# Reading side-chain swaps in a nanobody against a RelE/ParE family toxin

The target is a RelE/ParE family toxin from a type II toxin-antitoxin system of Dyadobacter. The site is helical, with hydrophobic side chains among charged and polar ones, and the binder is a 121-residue nanobody.

Target sequence: MARINWSEEARQDLDTIFLRLNSESLSYSKKWINDVFSKIELLEKFPNMGRTVPETRLTSIREILVGKYRVIYNVAKNNVIEIMAIRHSLRPLSEF

Starting nanobody: DVQLVESGGGLVQAGGSLRLSCAASGFTINEYIMYWGRQAPGKGREWVSGIARRTDYTAYASSVKGRFTISRDNAKNTLYLQMNNLKPEDTALYYCARIVFSRENGLTDYWGQGTQVTVSS

A model of the two together, with the target as the first chain:
């Protein structure tokens, strides 16, 4: 099973999104956090379950959706999955 | 052993100010999301304000935005809540909490015992 590693940027994204969602609804923010970790648990077994991120043109950079957010990750060497960033799904990383 | 001890509550007239403190031991507050919550008599718990780890990002409930400010002092391992322009509706037991994200439990939090704030009209 793959090992999950969180980048500092992804940890900050998680904090920011949680606190922003919590300002609107505590129950939704808790559900969203639980969904994030549930889907990341699946990545340990299925590293390639996410779709490739077309903006990067790299097959190792993938994403999964949790609510309205994209969890961007890299399938790295040595059976490591790096959680790189979390972004709102209406904001592509690059269009051009 | 994790411990959170709130202080600085008391009786204050409407329009006044109080500064709450939350002294933490057994962990470094800068490594966790920290927040203040409150519970008024006969009401459920309400989230008040949170601060992200290692960062200047803060968030507030709409009912307190512009009046309350969350901060921390890493040297003293202490979380603060500056409360200005207090209203009778702010009367509650105020508690601080540490959030832990884990793969097994998602979000869990650890709370202090709280400090009472009473705002007289």
């Amino acid at each position: 099973m793959a090992r999950i590693n969180w980048s500092e940027e992804a940890r900050q994204d998680l904090d920011t999104i949680f606190l922003r969602l919590n300002s609107e609804s505590l129950s939704y923010s808790k559900k969203w956090i639980n969904d994030v970790f549930s889907k990341i648990e699946l990545l340990e077994k299925f590293p390639n379950m996410g779709r490739t991120v077309p903006e990067t043109r790299l097959t190792s950079i993938r994403e999964i959706l949790v609510g309205k957010y994209r969890v961007i990750y890299n399938v790295a060497k040595n059976n490591v999955i790096e959680i790189m960033a979390i972004r709102h799904s209406l904001r592509p990383l690059s269009e051009f | 052993d994790v411990q959170l001890v709130e202080s600085g509550g008391g009786l204050v007239q409407a329009g006044g100010s109080l500064r709450l403190s939350c002294a933490a031991s057994g962990f470094t507050i800068n490594e966790y999301i920290m927040y203040w919550g409150r519970q008024a008599p006969g009401k459920g718990r309400e989230w008040v304000s949170g601060i992200a780890r290692r960062t200047d990002y803060t968030a507030y409930a709409s009912s307190v935005k512009g009046r309350f400010t969350i901060s921390r002092d890493n040297a003293k391992n202490t979380l603060y809540l500056q409360m200005n322009n207090l209203k009778p509706e702010d009367t509650a037991l105020y508690y601080c909490a540490r959030i832990v994200f884990s793969r097994e439990n998602g979000l869990t939090d650890y709370w202090g015992q709280g400090t009472q704030v009473t705002v007289s009209s």

All structures and binding outcomes here come from computational prediction, not measurement. Numbering is sequential along each chain and follows no antibody scheme. Each variant is built on and compared with the best so far, the working design.

## Ile51Leu

Does the Ile51Leu variant show higher predicted affinity than the starting nanobody? No, the two are comparable. Either side chain at this CDR2 position only grazes target Leu19, so the new shape seems to have little to act on. Ile51 stays.

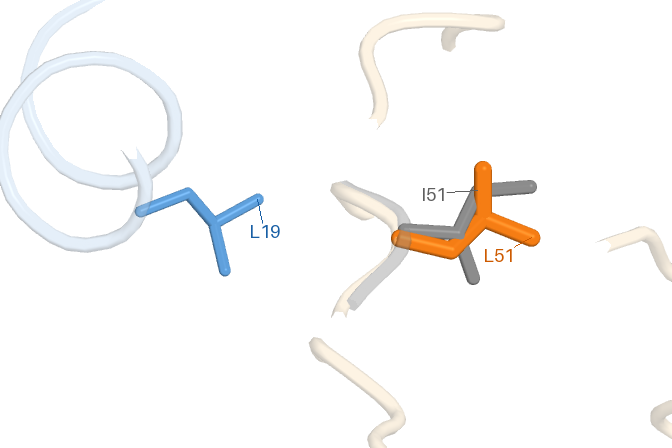
Ile51Leu beside target Leu19, with the old side chain gray, the new one orange and the target blue. Only one of the repeated predictions is pictured each time, with dashes for its possible hydrogen bonds; only those that persist from model to model count as bonds in the text.

## Tyr57Phe and Ile99Val

Is the variant with Tyr57Phe and Ile99Val better, worse or the same at binding? Better, by prediction. In CDR2, Phe57 lacks tyrosine's hydroxyl, still lies against target Thr16 and Leu19, and adds Arg20. In CDR3, the shorter Val99 only brushes target Phe18, where isoleucine packs.

Because the swaps arrive together, this variant cannot credit either one. Both enter the working design.

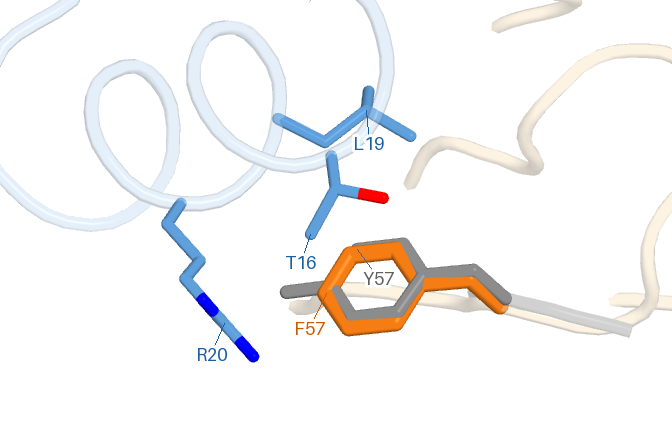
Tyr57Phe with target Thr16, Leu19 and Arg20.

## Ala59Tyr

What happens to binding if Ala59Tyr is introduced? Predicted binding falls sharply. The methyl of Ala59, in CDR2, rests on target Leu19. With tyrosine the model cannot place the binder reliably, so there are no new contacts to read. The ring may simply be too large, and Ala59 stays.

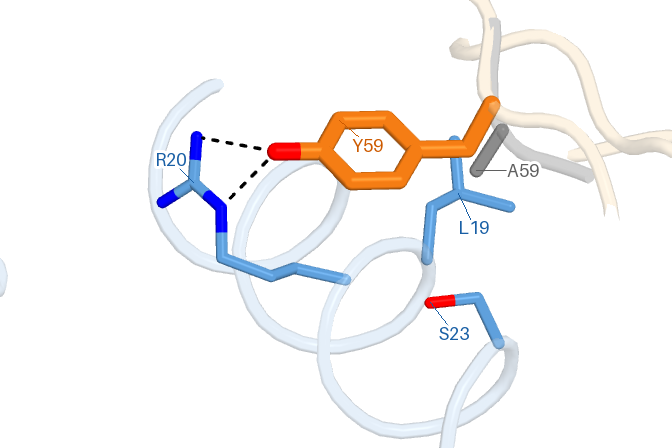
Ala59Tyr with target Leu19, Arg20 and Ser23.

## Leu107Val

Is the Leu107Val variant going to bind worse? No, it is predicted to bind better. Both side chains at this CDR3 position meet target Phe18, Lys30 and Ile33, but binder Arg103 now also leans on target Phe37. The compact valine may let the loop settle closer. Val107 is carried forward.

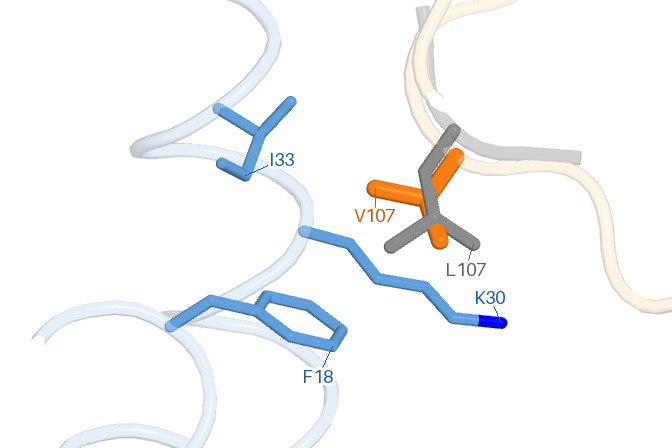
Leu107Val with target Phe18, Lys30 and Ile33.

## Phe57Ile

Does Phe57Ile enhance binding? No, it reduces predicted binding. The ring spans target Thr16, Leu19 and Arg20, whereas isoleucine skims the first two and misses the third. A short, branched side chain probably covers too little of this surface, and Phe57 stays.

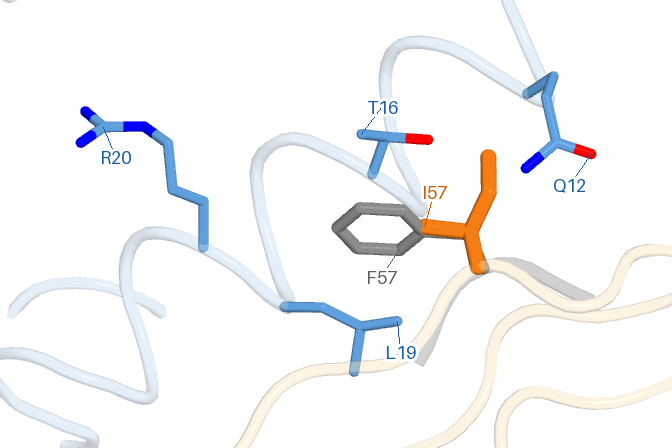
Phe57Ile with target Gln12, Thr16, Leu19 and Arg20.

## Arg103Val

Does the Arg103Val variant show enhanced affinity over the working design? No, its computed affinity is comparable. This CDR3 swap gives up a salt bridge to target Glu44 but keeps contact with target Phe37. The bridge appears to add little, as is common where water competes for charges. Arg103 remains.

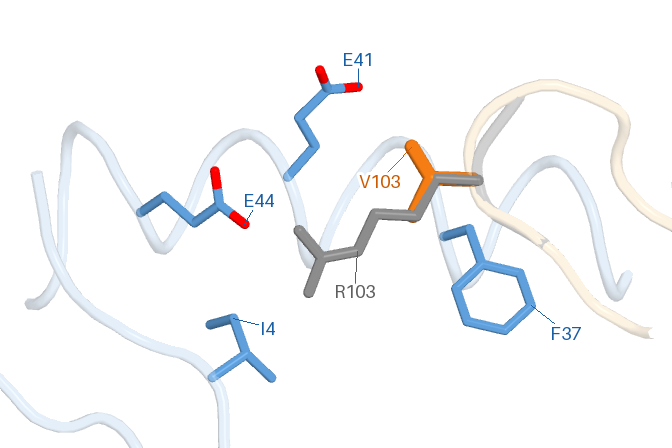
Arg103Val with target Phe37, Glu41 and Glu44.

## Phe101Leu

Is the Phe101Leu variant better, worse or the same as the working design? Better, in the model. In CDR3, leucine keeps the ring's contacts with target Leu14, Phe18 and Ile33, lets go of Phe37, and gains a backbone hydrogen bond to target Arg11.

Elsewhere, binder Arg103 gains a salt bridge to target Glu41, while binder Arg53 loses its packing and backbone hydrogen bond with target Asp15. Leucine may seat the loop more comfortably while still covering the hydrophobic patch. Leu101 joins the working design.

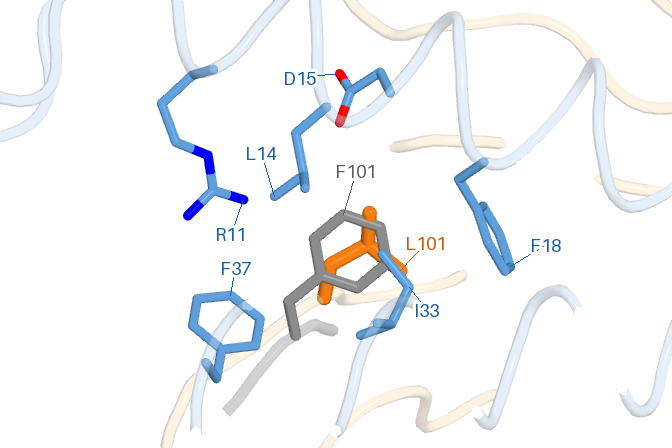
Phe101Leu with target Arg11, Leu14, Phe18, Ile33 and Phe37.

## Ile33Leu and Leu101Lys

What happens when the binder takes both Ile33Leu and Leu101Lys? Predicted binding drops steeply. In CDR1, residue 33 keeps target Phe18 but trades Asp15 for Leu19. Lys101 forms a salt bridge with target Asp15 and reaches Phe37, yet loses Phe18 and the bond to Arg11.

Binder Ala52 and Arg53 gain contact with target Asp15, but binder Tyr35 leaves target Phe18 and Asn22, and binder Trp47 leaves target Leu26. A charge in the hydrophobic patch is a plausible cost, though neither swap is tested alone. Both are dropped.

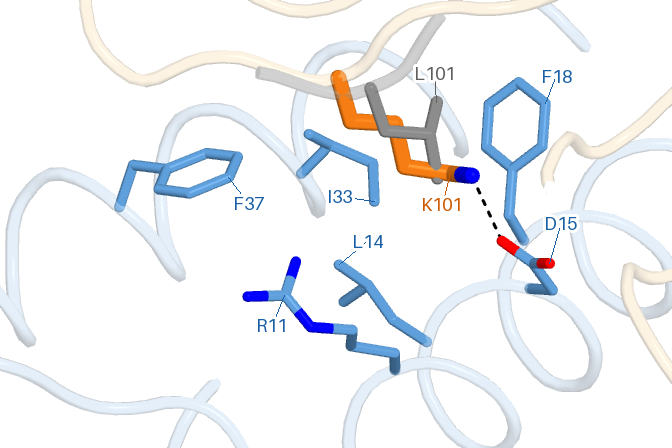
Leu101Lys with target Arg11, Leu14, Asp15, Phe18, Ile33 and Phe37.

## Val100Thr

Will the Val100Thr variant bind worse? No, it is expected to bind about equally. Neither residue at this CDR3 position touches the target steadily. Neighboring Leu101 loses its backbone bond to target Arg11, which suggests that this bond is not essential. Val100 stays.

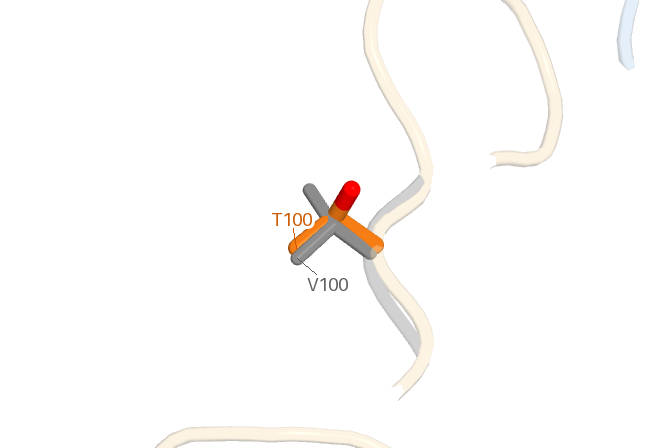
Val100Thr, with no target residue close enough to draw.

## Ile33Asn and Ser102Leu

Do the binder swaps Ile33Asn and Ser102Leu enhance binding? No, they greatly reduce it in the prediction. Asn33 adds a hydrogen bond to target Asp15 but gives up isoleucine's contact with target Phe18. Residue 102, in CDR3, only grazes target Phe37 either way.

Binder Trp47 also parts from target Leu26, and backbone bonds vanish from binder Tyr60 to target Ser23 and from binder Leu101 to target Arg11. Uncovering Phe18 may outweigh the new bond, but the two swaps cannot be separated. Neither is kept.

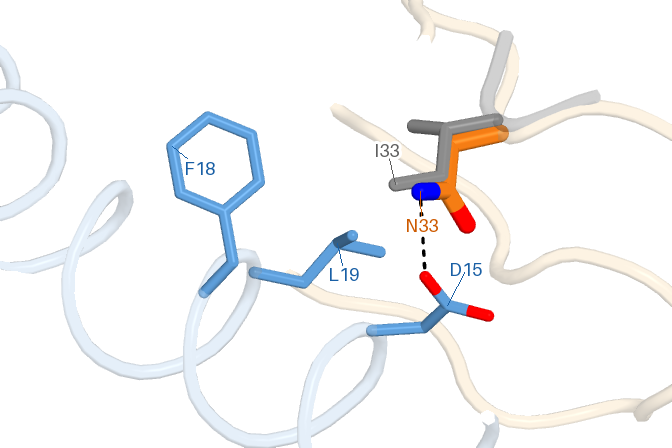
Binder Ile33Asn with target Asp15, Phe18 and Leu19.

## Tyr35Phe

Does the Tyr35Phe variant show higher affinity than the working design? No, predicted affinity is comparable. Removing this CDR1 hydroxyl breaks a hydrogen bond to target Asn22, while the ring stays on target Phe18 and is perhaps the part that matters.

Binder Arg53 gains a backbone bond to target Gln12, while binder Trp47 and Tyr60 lose target Leu26 and Ser23, respectively, at no evident net cost. Tyr35 remains.

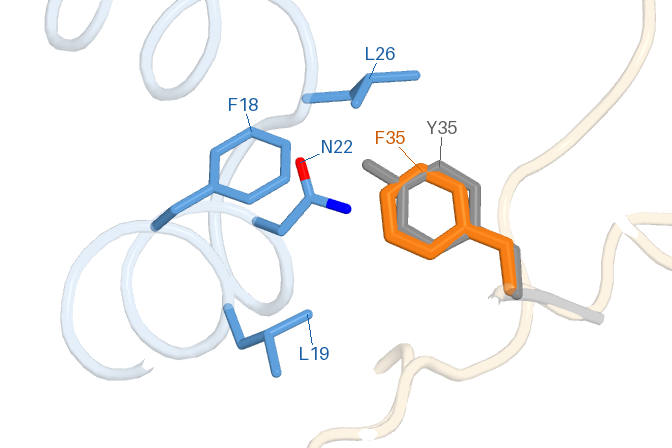
Tyr35Phe with target Phe18, Leu19, Asn22 and Leu26.

## Gly50Met

Is the Gly50Met variant better, worse or the same at binding? Far worse, by prediction. Gly50, in CDR2, has no side chain and scarcely meets target Leu19. Methionine presses against target Phe18, Leu19 and Asn22, and binder Ile33 and Arg53 gain contacts too.

However, binder Tyr35 loses target Phe18 and Asn22, and binder Trp47 loses target Leu26. The added bulk seems to act as a wedge, making contacts at its neighbors' expense. Gly50 stays.

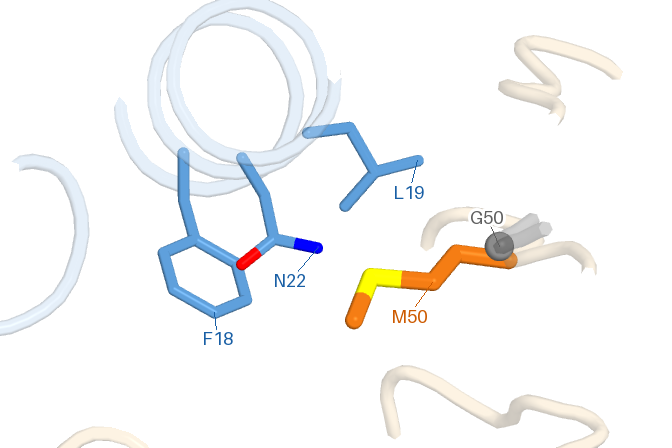
Gly50Met with target Phe18, Leu19 and Asn22.

## Phe57Leu

What does introducing Phe57Leu do to binding? Predicted binding decreases. Leucine holds target Thr16 and Leu19 but not Arg20, and a new backbone bond from binder Arg53 to target Gln12 does not compensate. As with isoleucine, hydrophobicity alone seems a poor substitute for a flat ring. Phe57 is retained.

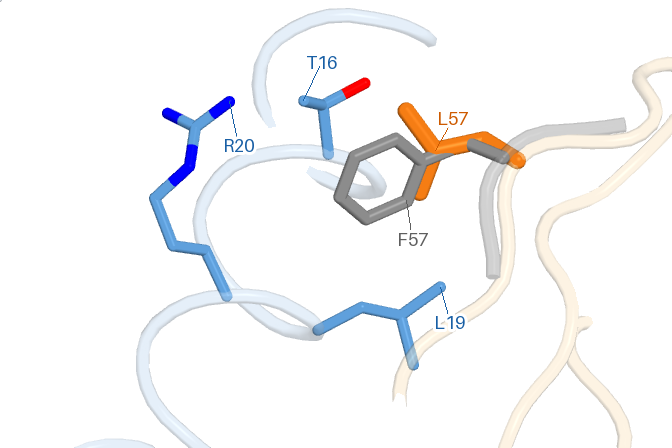
Phe57Leu with target Thr16, Leu19 and Arg20.

## Glu104Lys

Is the Glu104Lys variant going to bind worse? No, about equally in the model. Neither side chain at this CDR3 position has a lasting target contact, which probably explains why reversing the charge matters little. Binder Arg53 gains packing against target Asp15, and binder Leu101 loses its bond to target Arg11. Glu104 stays.

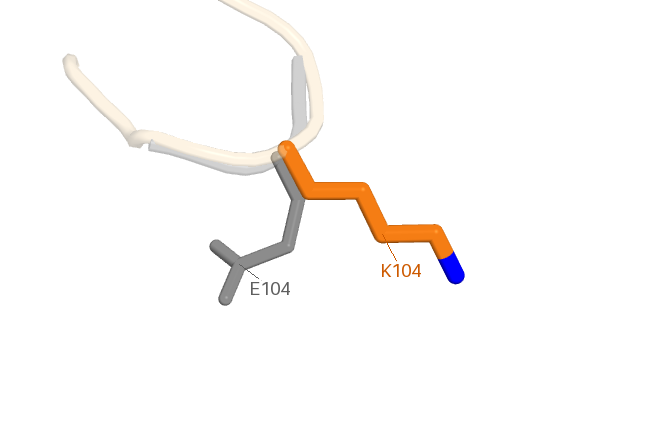
Glu104Lys, with no target residue near enough to show.

## Phe57Tyr

Does the reversion Phe57Tyr enhance binding? No, predicted binding is essentially unaltered. Tyrosine keeps target Thr16 and Leu19 but loses Arg20, and binder Tyr60 loses its bond to target Ser23.

Leucine also misses Arg20 yet fares worse, so the aromatic ring probably matters more than that contact. The result also hints that Ile99Val contributes to the earlier paired gain, although the surrounding design now differs. Phe57 remains.

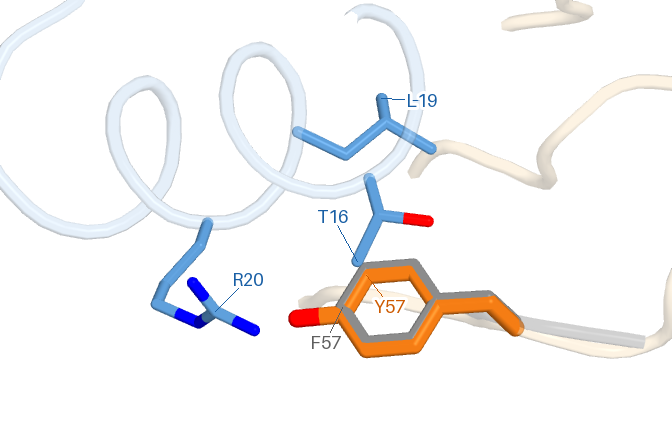
Phe57Tyr with target Thr16, Leu19 and Arg20.

## Gly50Asn

Does the Gly50Asn variant show enhanced affinity? No, computed affinity is greatly diminished. Asn50 and binder Ile33 settle against target Leu19, but binder Ala59 loses that residue, and binder Trp47 loses target Asn22 and Leu26. Polar asparagine and nonpolar methionine both fare badly, which points to size as the problem. Gly50 stays.

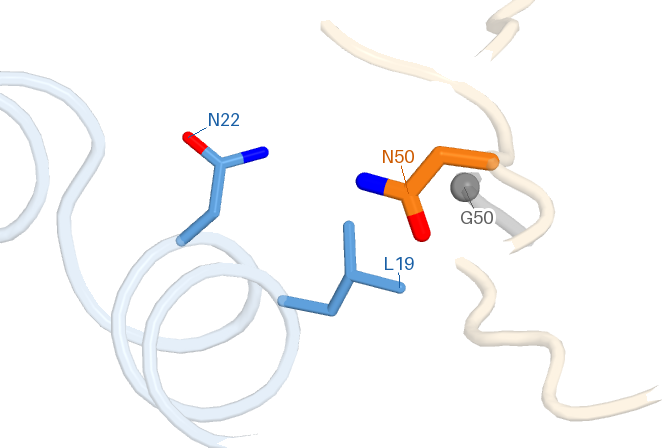
Gly50Asn with target Leu19 and Asn22.

## What this target wants from a binder

The best design overall carries Tyr57Phe, Ile99Val, Phe101Leu and Leu107Val, and is predicted to bind far better than the starting nanobody.

Final sequence: DVQLVESGGGLVQAGGSLRLSCAASGFTINEYIMYWGRQAPGKGREWVSGIARRTDFTAYASSVKGRFTISRDNAKNTLYLQMNNLKPEDTALYYCARVVLSRENGVTDYWGQGTQVTVSS

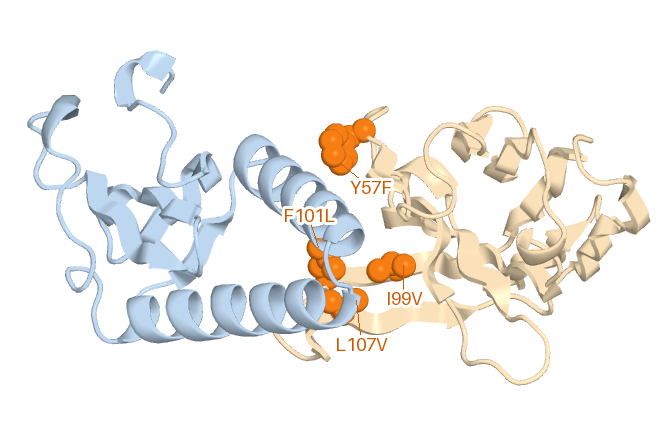
The whole final complex, with the target pale blue, the binder pale orange and the side chains that differ from the start as orange spheres.

The predictions favor well-fitted hydrophobic cover around target Phe18 and Leu19. In CDR3, that means the modest aliphatic side chains Leu101 and Val107, each preferred over a larger predecessor. Binder position 57 does best with an aromatic ring, either phenylalanine or tyrosine. Binder Ile33, a ring at 35 and framework Trp47 complete this surface.

Around it, binder Arg53, Arg54 and Arg103 pair with acidic target residues, although the charge at 103 appears dispensable. Binder positions 51, 100 and 104 tolerate the swaps tried.

The predictions argue against adding bulk at binder Gly50 or Ala59, both beside target Leu19, and against an aliphatic residue at 57. With less certainty, since the evidence comes from paired swaps, they also favor keeping binder Ile33 and avoiding a charge at 101.